The target is an ImmA/IrrE family metallo-endopeptidase from unclassified Bacillota, or possibly one domain of it: MRHPKSGRLHPTHRAVRRLFPKNVYVQRLLAKLESLNVGLGISTEPGQWLYHPAFRTLWVWEPDLRTQPLSYLVVILAHELGHVLDFDEKPHYWAITRNLHWTQVPDEIECSAFVRGFLLLQELGVPINLPQYLAMIDTPMAAQVGWELLTVYPWVAWPSALLSPVPSNLIPASAGPAHPAAHPPAS

The starting design is a 65-residue minibinder: MSEKLEEALIEYALKNRTKEQREKLREVIRRLEEGNVEWYSEDDEEVKRFLKVLKEILEKLDKRE

The binder's three helices meet a largely nonpolar site that includes target Pro131, Leu134, Ala143, Trp147, Leu150, Thr151, Trp158 and Leu163. Throughout, residues numbered up to 65 belong to the binder and those above 100 to the target. All structures and binding effects described here are computed, not measured. Each variant is made from, and compared with, the best design so far, called the working design.

The first variant changes leucine 5 to isoleucine, glutamine 21 to glutamate and tryptophan 39 to glutamate. Leu5, in helix 1, rests on Leu134, Thr139 and Ala142; Gln21, in helix 2, touches Trp147 and hydrogen-bonds to Thr151; Trp39, in a loop, grazes Ser160. The variant comes out behind in the prediction. Ile5 trades its three partners for Ala135, Glu21 hydrogen-bonds to Trp147 instead, and Glu39 makes no lasting contact. Poorer packing or the added negative charge could be responsible.

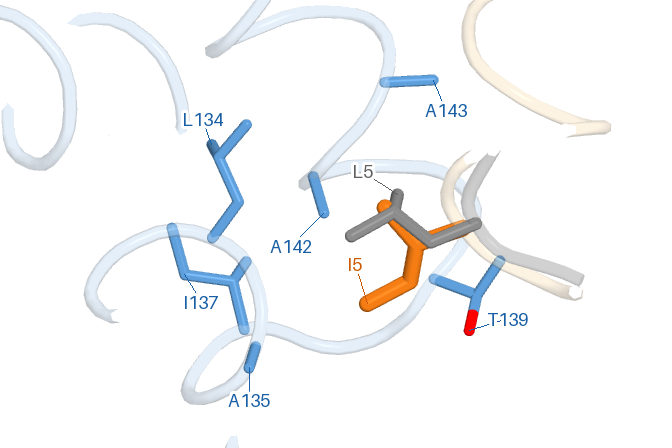
Leucine 5 to isoleucine near target Leu134, Ala135 and Thr139, with the old side chain gray, the new one orange and target residues blue. The close-ups each come from a single predicted structure, whose polar contacts are dashed; a bond that most other predictions lack is treated as absent in the text.

The next variant mutates glutamine 21 to lysine and glutamate 38 to proline. Gln21 lies against Trp147 and Thr151, while Glu38, in the loop, has no regular partner. This pair ranks higher and becomes the working design. Lys21 keeps both neighbours without the hydrogen bond, Pro38 brushes Trp158 and Ser160, and the binder repositions so that Val37 meets Trp155. Lysine may suit the nearby acidic Glu148, and proline may stiffen the loop, but their contributions are not separated.

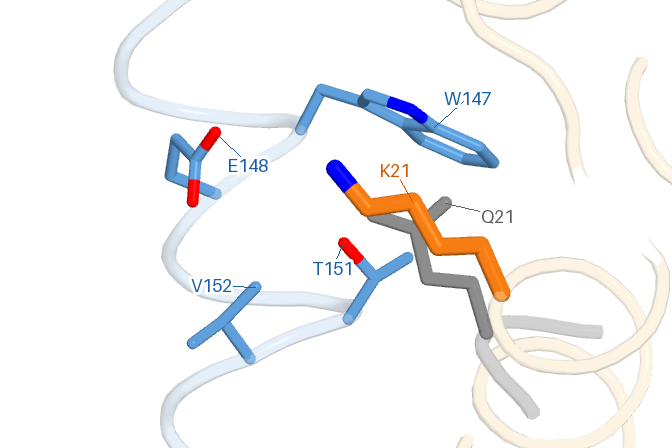
Glutamine 21 to lysine, with target Trp147, Glu148 and Thr151.

Tyrosine 12 to proline, asparagine 16 to tyrosine and lysine 24 to glutamine are then combined. In helix 1, Tyr12 covers Ala143, Gln144 and Trp147, and Asn16 just reaches Trp147; Lys24, in helix 2, leans on Thr151. By the model, the variant is far less likely to bind, and it cannot be placed reliably on the target. Proline is a plausible cause, since it removes the aromatic ring and tends to break a helix.

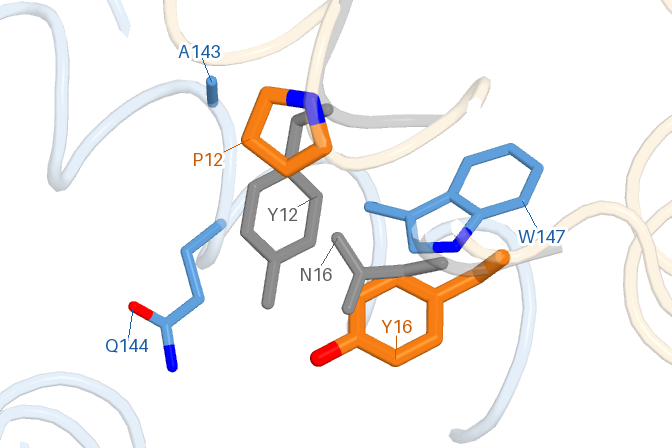
Tyrosine 12 to proline and asparagine 16 to tyrosine, overlaid on the earlier pose beside target Ala143, Gln144 and Trp147.

Leucine 5 to isoleucine is next paired with isoleucine 57 to serine. Leu5 contacts Leu134, Thr139 and Ala142, and Ile57, in helix 3, contacts Trp147. The pair is expected to hurt greatly, and no dependable binding arrangement emerges. A small polar serine probably cannot cover the tryptophan ring as isoleucine does, though Ile5 may share the blame.

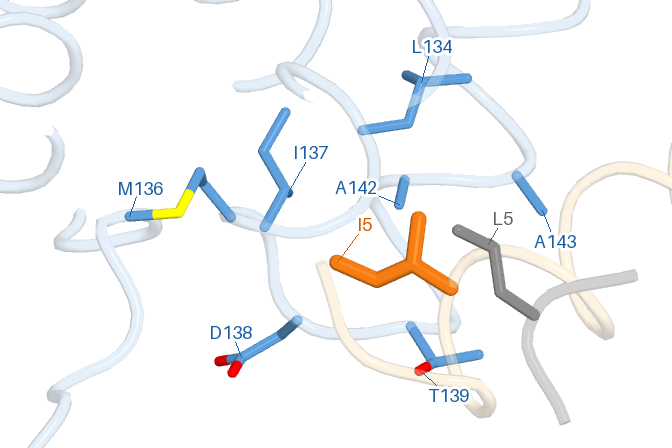
Leucine 5 to isoleucine, overlaid on the earlier pose near target Leu134, Thr139 and Ala142.

Another variant changes lysine 24 to asparagine and glutamate 46 to tyrosine. Lys24 touches Thr151, while Glu46, in helix 3, sits against Pro131 and hydrogen-bonds to Gln132. It ranks lower. Asn24 gains a hydrogen bond to the Thr151 backbone and a contact with Pro154, but Tyr46 touches Pro131 and Gln132 without hydrogen-bonding. The binder also moves, taking Val28 and Val37 off Trp155. These losses may outweigh the new bond.

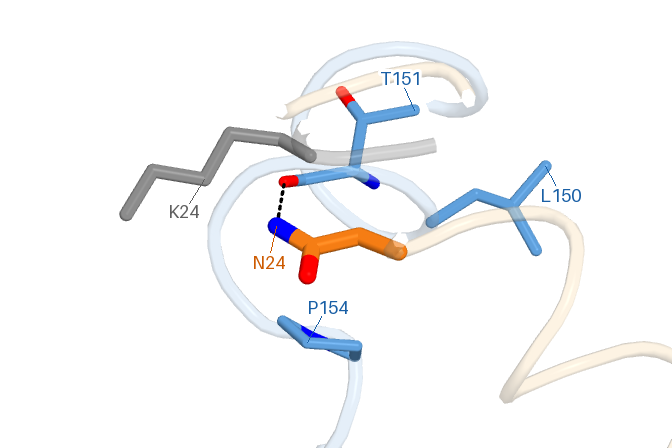
Lysine 24 to asparagine, with target Leu150, Thr151 and Pro154.

Valine 28 to alanine, arginine 31 to lysine and phenylalanine 50 to tyrosine follow. Val28 and Arg31, in helix 2, both meet Trp155, and Phe50, in helix 3, nestles among Leu130, Pro131 and Leu150. The prediction puts this variant far behind. In an altered pose, Ala28 touches Pro154, Lys31 stays on Trp155, and Tyr50 retains only Pro131. The added hydroxyl may fit poorly between the two leucines, although the smaller residue at 28 could also matter.

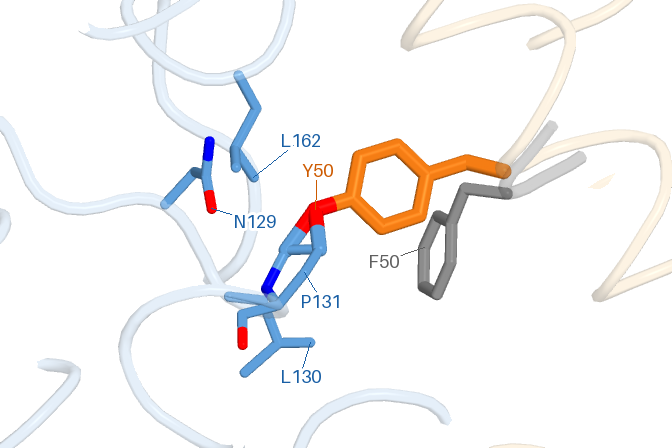
Phenylalanine 50 to tyrosine near target Leu130, Pro131 and Leu162, with the old binder overlaid on the new pose.

The next mutations are tyrosine 12 to lysine and proline 38 to glutamate. Tyr12 spans Ala143, Gln144 and Trp147, whereas Pro38 only skims Trp158 and Ser160. Together they are expected to hurt. Lys12 reaches the same three residues, Glu38 has no stable partner, and Val37 leaves Trp155, though the binder gains contacts with Leu162 and Leu163. A flexible lysine probably covers this patch less well than a flat ring.

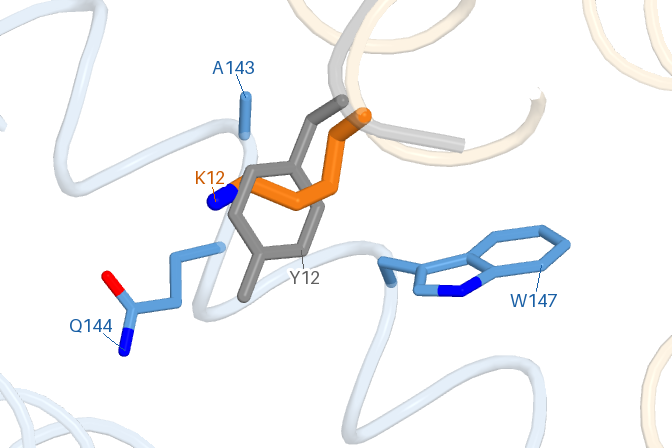
Tyrosine 12 to lysine, with target Ala143, Gln144 and Trp147.

Two mutations in helix 3 come next, glutamate 46 to aspartate and leucine 54 to glutamate. Glu46 engages Pro131 and Gln132, and Leu54 lies against Leu150. The variant ranks much lower. The shorter Asp46 loses its hold on the target, Glu54 ends up at Trp158, and the displaced Phe50 leaves Leu130 and Pro131. A charge facing nonpolar Leu150 is likely to be costly, and may be what moves the helix.

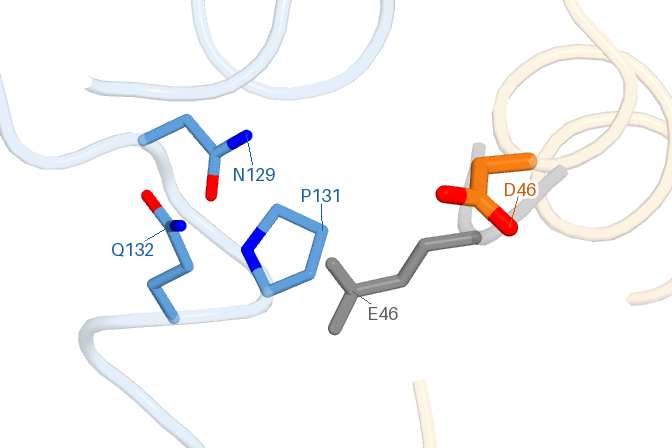
Glutamate 46 to aspartate, with target Asn129, Pro131 and Gln132.

Alanine 8 to leucine is tested with proline 38 to glutamate. Both original residues make only glancing contacts, Ala8 in helix 1 with Thr139 and Ala143, and Pro38 with Trp158 and Ser160. The prediction is about level, and the working design is retained. Leu8 remains peripheral, near Pro140 and Ala143, and Glu38 again finds no partner. As the binder resettles, Met1 gains Leu134 while Val28 and Val37 lose Trp155. Unless the mutations offset each other, Pro38 matters little here, which points to Lys12 as the earlier liability.

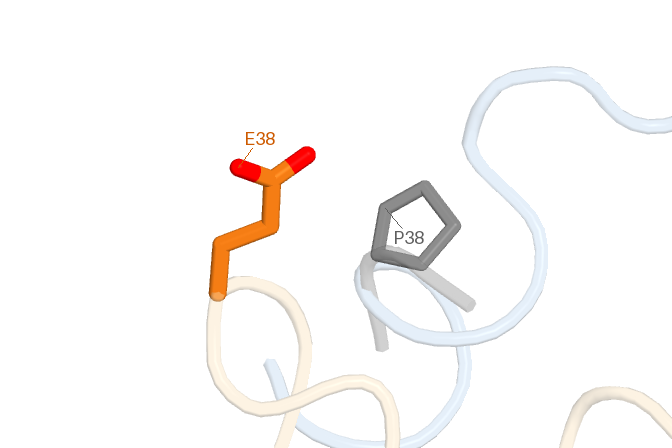
Proline 38 to glutamate, with the old binder overlaid on the new pose and no target residue close enough to draw.

A further variant changes leucine 5 to alanine, glutamate 7 to lysine and aspartate 44 to serine. Leu5 rests on Leu134, Thr139 and Ala142, Glu7 in helix 1 has no consistent contact, and Asp44 in the loop grazes Asn129. It comes out ahead in the prediction, and all three mutations join the working design. Ala5 only brushes Thr139, Lys7 stays free, and Ser44 still grazes Asn129. Elsewhere, Met1 gains Leu134, Val28 moves from Trp155 to Leu150, and Trp39 reaches Phe118, while Val37 loses Trp155 and Glu46 loses Pro131. A smaller residue at 5 may let the binder seat better, but removing two negative charges could also contribute.

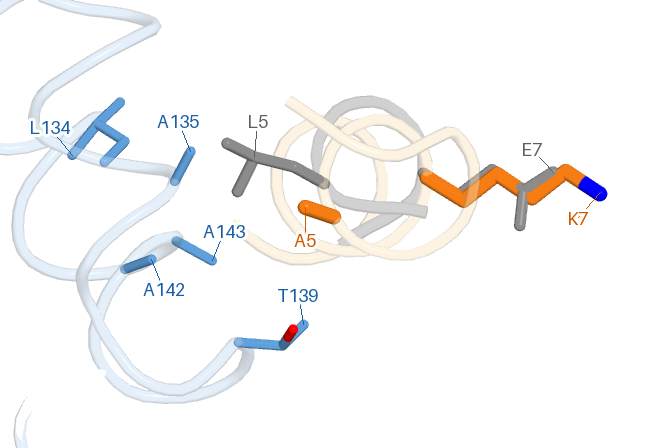
Leucine 5 to alanine and glutamate 7 to lysine, with target Leu134, Thr139 and Ala142.

On this background, leucine 25 to glutamine is combined with asparagine 36 to serine. Leu25, in helix 2, presses against Trp147, and Asn36, in the loop, against Leu163. Binding is much less likely by the model, which finds no trustworthy placement. Glutamine puts a polar amide into the nonpolar cluster around Trp147, a likely source of the loss.

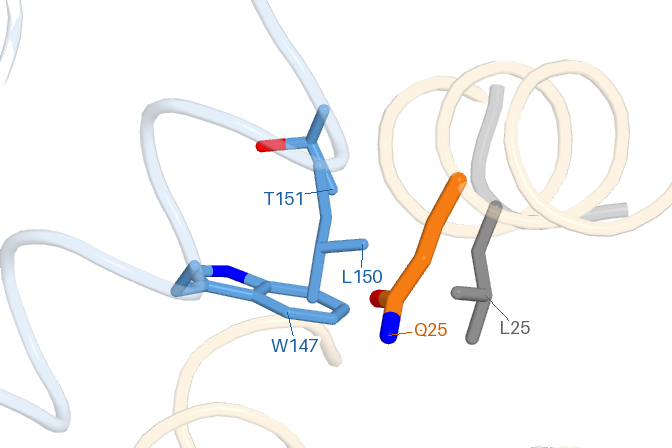
Leucine 25 to glutamine, overlaid on the earlier pose beside target Trp147, Leu150 and Thr151.

Asparagine 16 to valine and tryptophan 39 to methionine are made together. Asn16 forms a backbone hydrogen bond with Trp147, and Trp39 now lies among Phe118, Gln122, Asn129, Leu130, Pro131 and Trp158. The variant falls far behind in the prediction. Val16 touches Trp147 without the hydrogen bond, and Met39 leaves the pocket, only skimming Leu163. The binder slides, and Val28, Pro38 and Val47 lose contacts. Methionine probably cannot fill the space of the broad indole ring, and the lost bond may add to the cost.

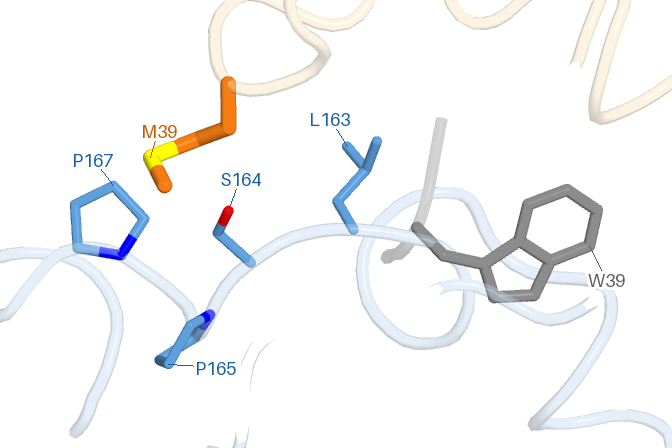
Tryptophan 39 to methionine near target Leu163, Ser164 and Pro165, with the old binder overlaid on the new pose.

The following variant mutates alanine 5 to tyrosine and leucine 61 to arginine. Ala5 lightly contacts Thr139, and Leu61, in helix 3, lightly contacts Trp147. It ranks far lower. Tyr5 lodges against Ala142 and Ala143, and Arg61 makes no persistent contact. In the changed pose, Lys21 gains a salt bridge to Glu148 and a hydrogen bond to Thr151, but Met1, Leu9 and Asn16 lose interactions with Leu134, Ala143 and Trp147, respectively. The bulky ring may lever helix 1 out of position, consistent with a preference for a small residue at 5.

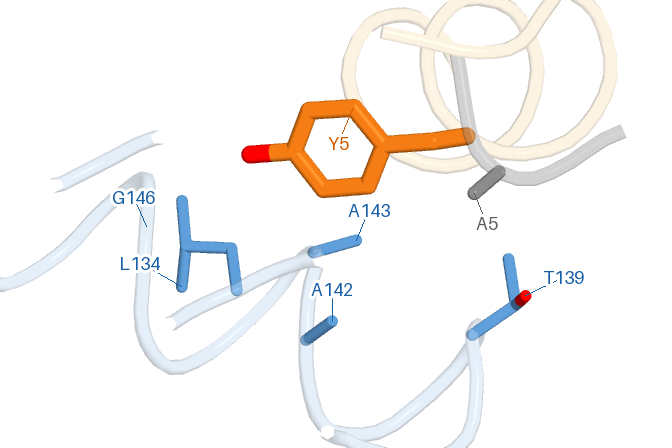
Alanine 5 to tyrosine, with target Thr139, Ala142 and Ala143.

Lysine 24 to glutamine is then paired with leucine 61 to phenylalanine. Lys24 rests on Thr151, and Leu61 is at the fringe of Trp147. The model rates this variant less likely to bind. Gln24 adds Pro154 and Phe61 contacts Trp147 more fully, yet Asn16 loses its hydrogen bond to Trp147 and Val47 leaves Asn129. Extra bulk beside the tryptophan may disturb the existing fit, though the lysine may also be missed.

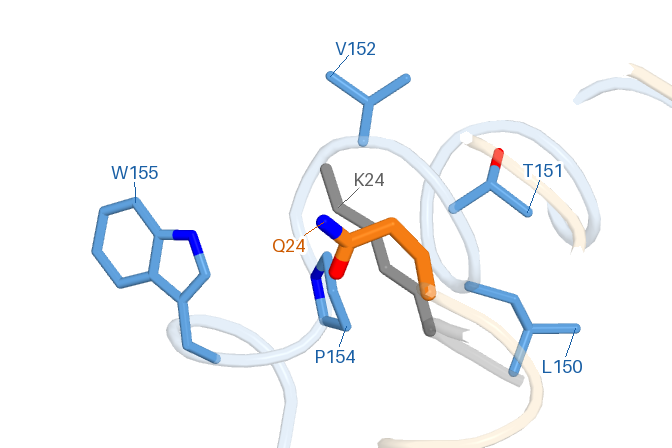
Lysine 24 to glutamine, with target Thr151, Pro154 and Trp155.

Adjacent residues change in the next variant, lysine 24 to arginine and leucine 25 to glutamine. Their original partners are Thr151 and Trp147, respectively. The mutations are expected to hurt severely, and the modelled complex is too uncertain to interpret. Arginine preserves the charge at 24, and both variants carrying Gln25 behave alike, so the loss of leucine is the likelier cause.

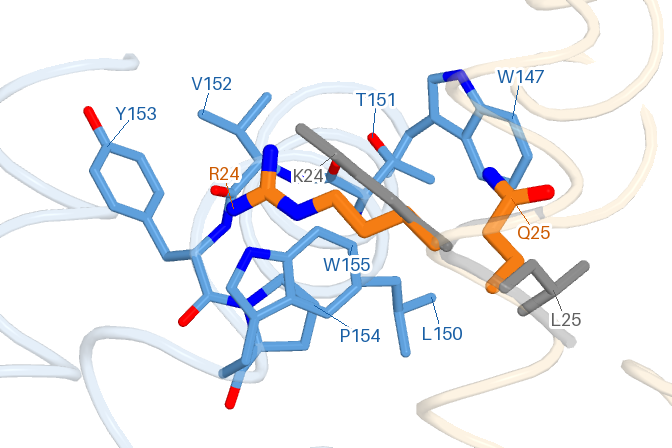
Lysine 24 to arginine and leucine 25 to glutamine, overlaid on the earlier pose near target Trp147, Thr151 and Pro154.

Alanine 13 to valine, lysine 24 to methionine and proline 38 to methionine are introduced together. Ala13, in helix 1, sits against Trp147, Lys24 against Thr151, and Pro38 now against Trp158 and Leu162. This combination ranks far lower, with no reliable docking position. Branched valine may crowd Trp147, but there are no contacts from which to assign the effect.

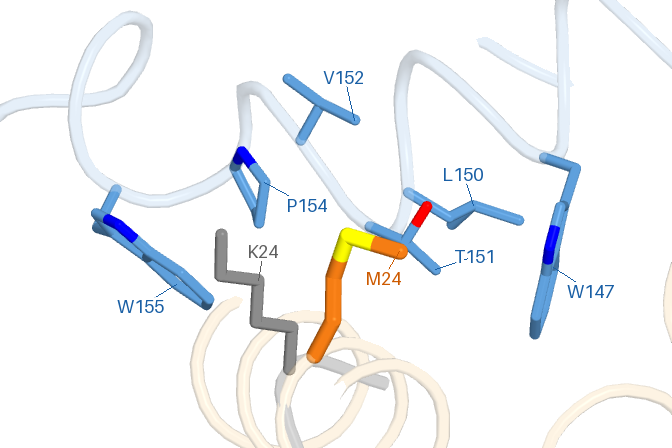
Lysine 24 to methionine, overlaid on the earlier pose near target Thr151, Pro154 and Trp155.

Another set comprises tyrosine 12 to glycine, leucine 25 to phenylalanine and valine 47 to serine. Tyr12 covers Ala143, Gln144 and Trp147, Leu25 also meets Trp147, and Val47, in helix 3, touches Asn129. The variant comes out far behind in the prediction, and its placement is unresolved. Glycine removes the ring and favors helices poorly, while phenylalanine may be the wrong shape for position 25, so two sides of the Trp147 cluster could suffer at once.

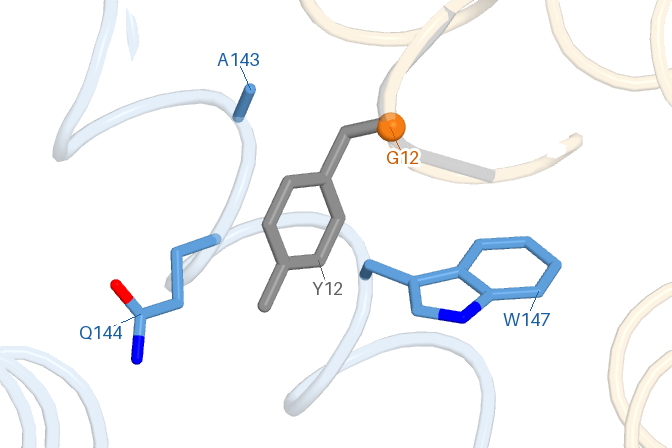
Tyrosine 12 to glycine, overlaid on the earlier pose beside target Ala143, Gln144 and Trp147.

The best design overall carries leucine 5 to alanine, glutamate 7 to lysine, glutamine 21 to lysine, glutamate 38 to proline and aspartate 44 to serine. It ranks far higher than the starting design, and its interface is predicted with confidence.

Its sequence is: MSEKAEKALIEYALKNRTKEKREKLREVIRRLEEGNVPWYSEDSEEVKRFLKVLKEILEKLDKRE

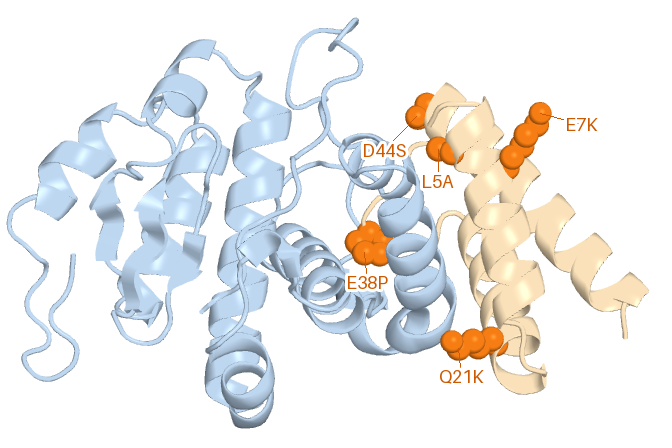
The final complex, with the target pale blue, the binder pale orange and side chains that differ from the start as orange spheres.

Because mutations were always made in groups, the preferences at single positions are inferences. The predictions favor a binder that encloses target Trp147 with Leu9, Tyr12, Ala13, Lys21, Leu25 and Ile57, and keeps the Asn16 backbone hydrogen bond to it. That means an aromatic ring at 12, a small side chain at 13 and aliphatic ones at 25 and 57. A second nonpolar surface, around Leu130, Pro131 and Leu150, is served by Phe50, Leu54 and Val28, with Trp39 filling the neighbouring pocket between Phe118 and Trp158.

At the margins, the predictions favor alanine at 5, lysine at 21 and 24 beside Thr151, and a glutamate at 46 long enough to hydrogen-bond to Gln132. They disfavor polar or charged replacements at 25, 50, 54 and 57, proline or glycine at 12, loss of the ring at 39, and added bulk at 5 or 61. A new hydrogen bond or salt bridge is not expected to compensate for disturbing the packing on these surfaces.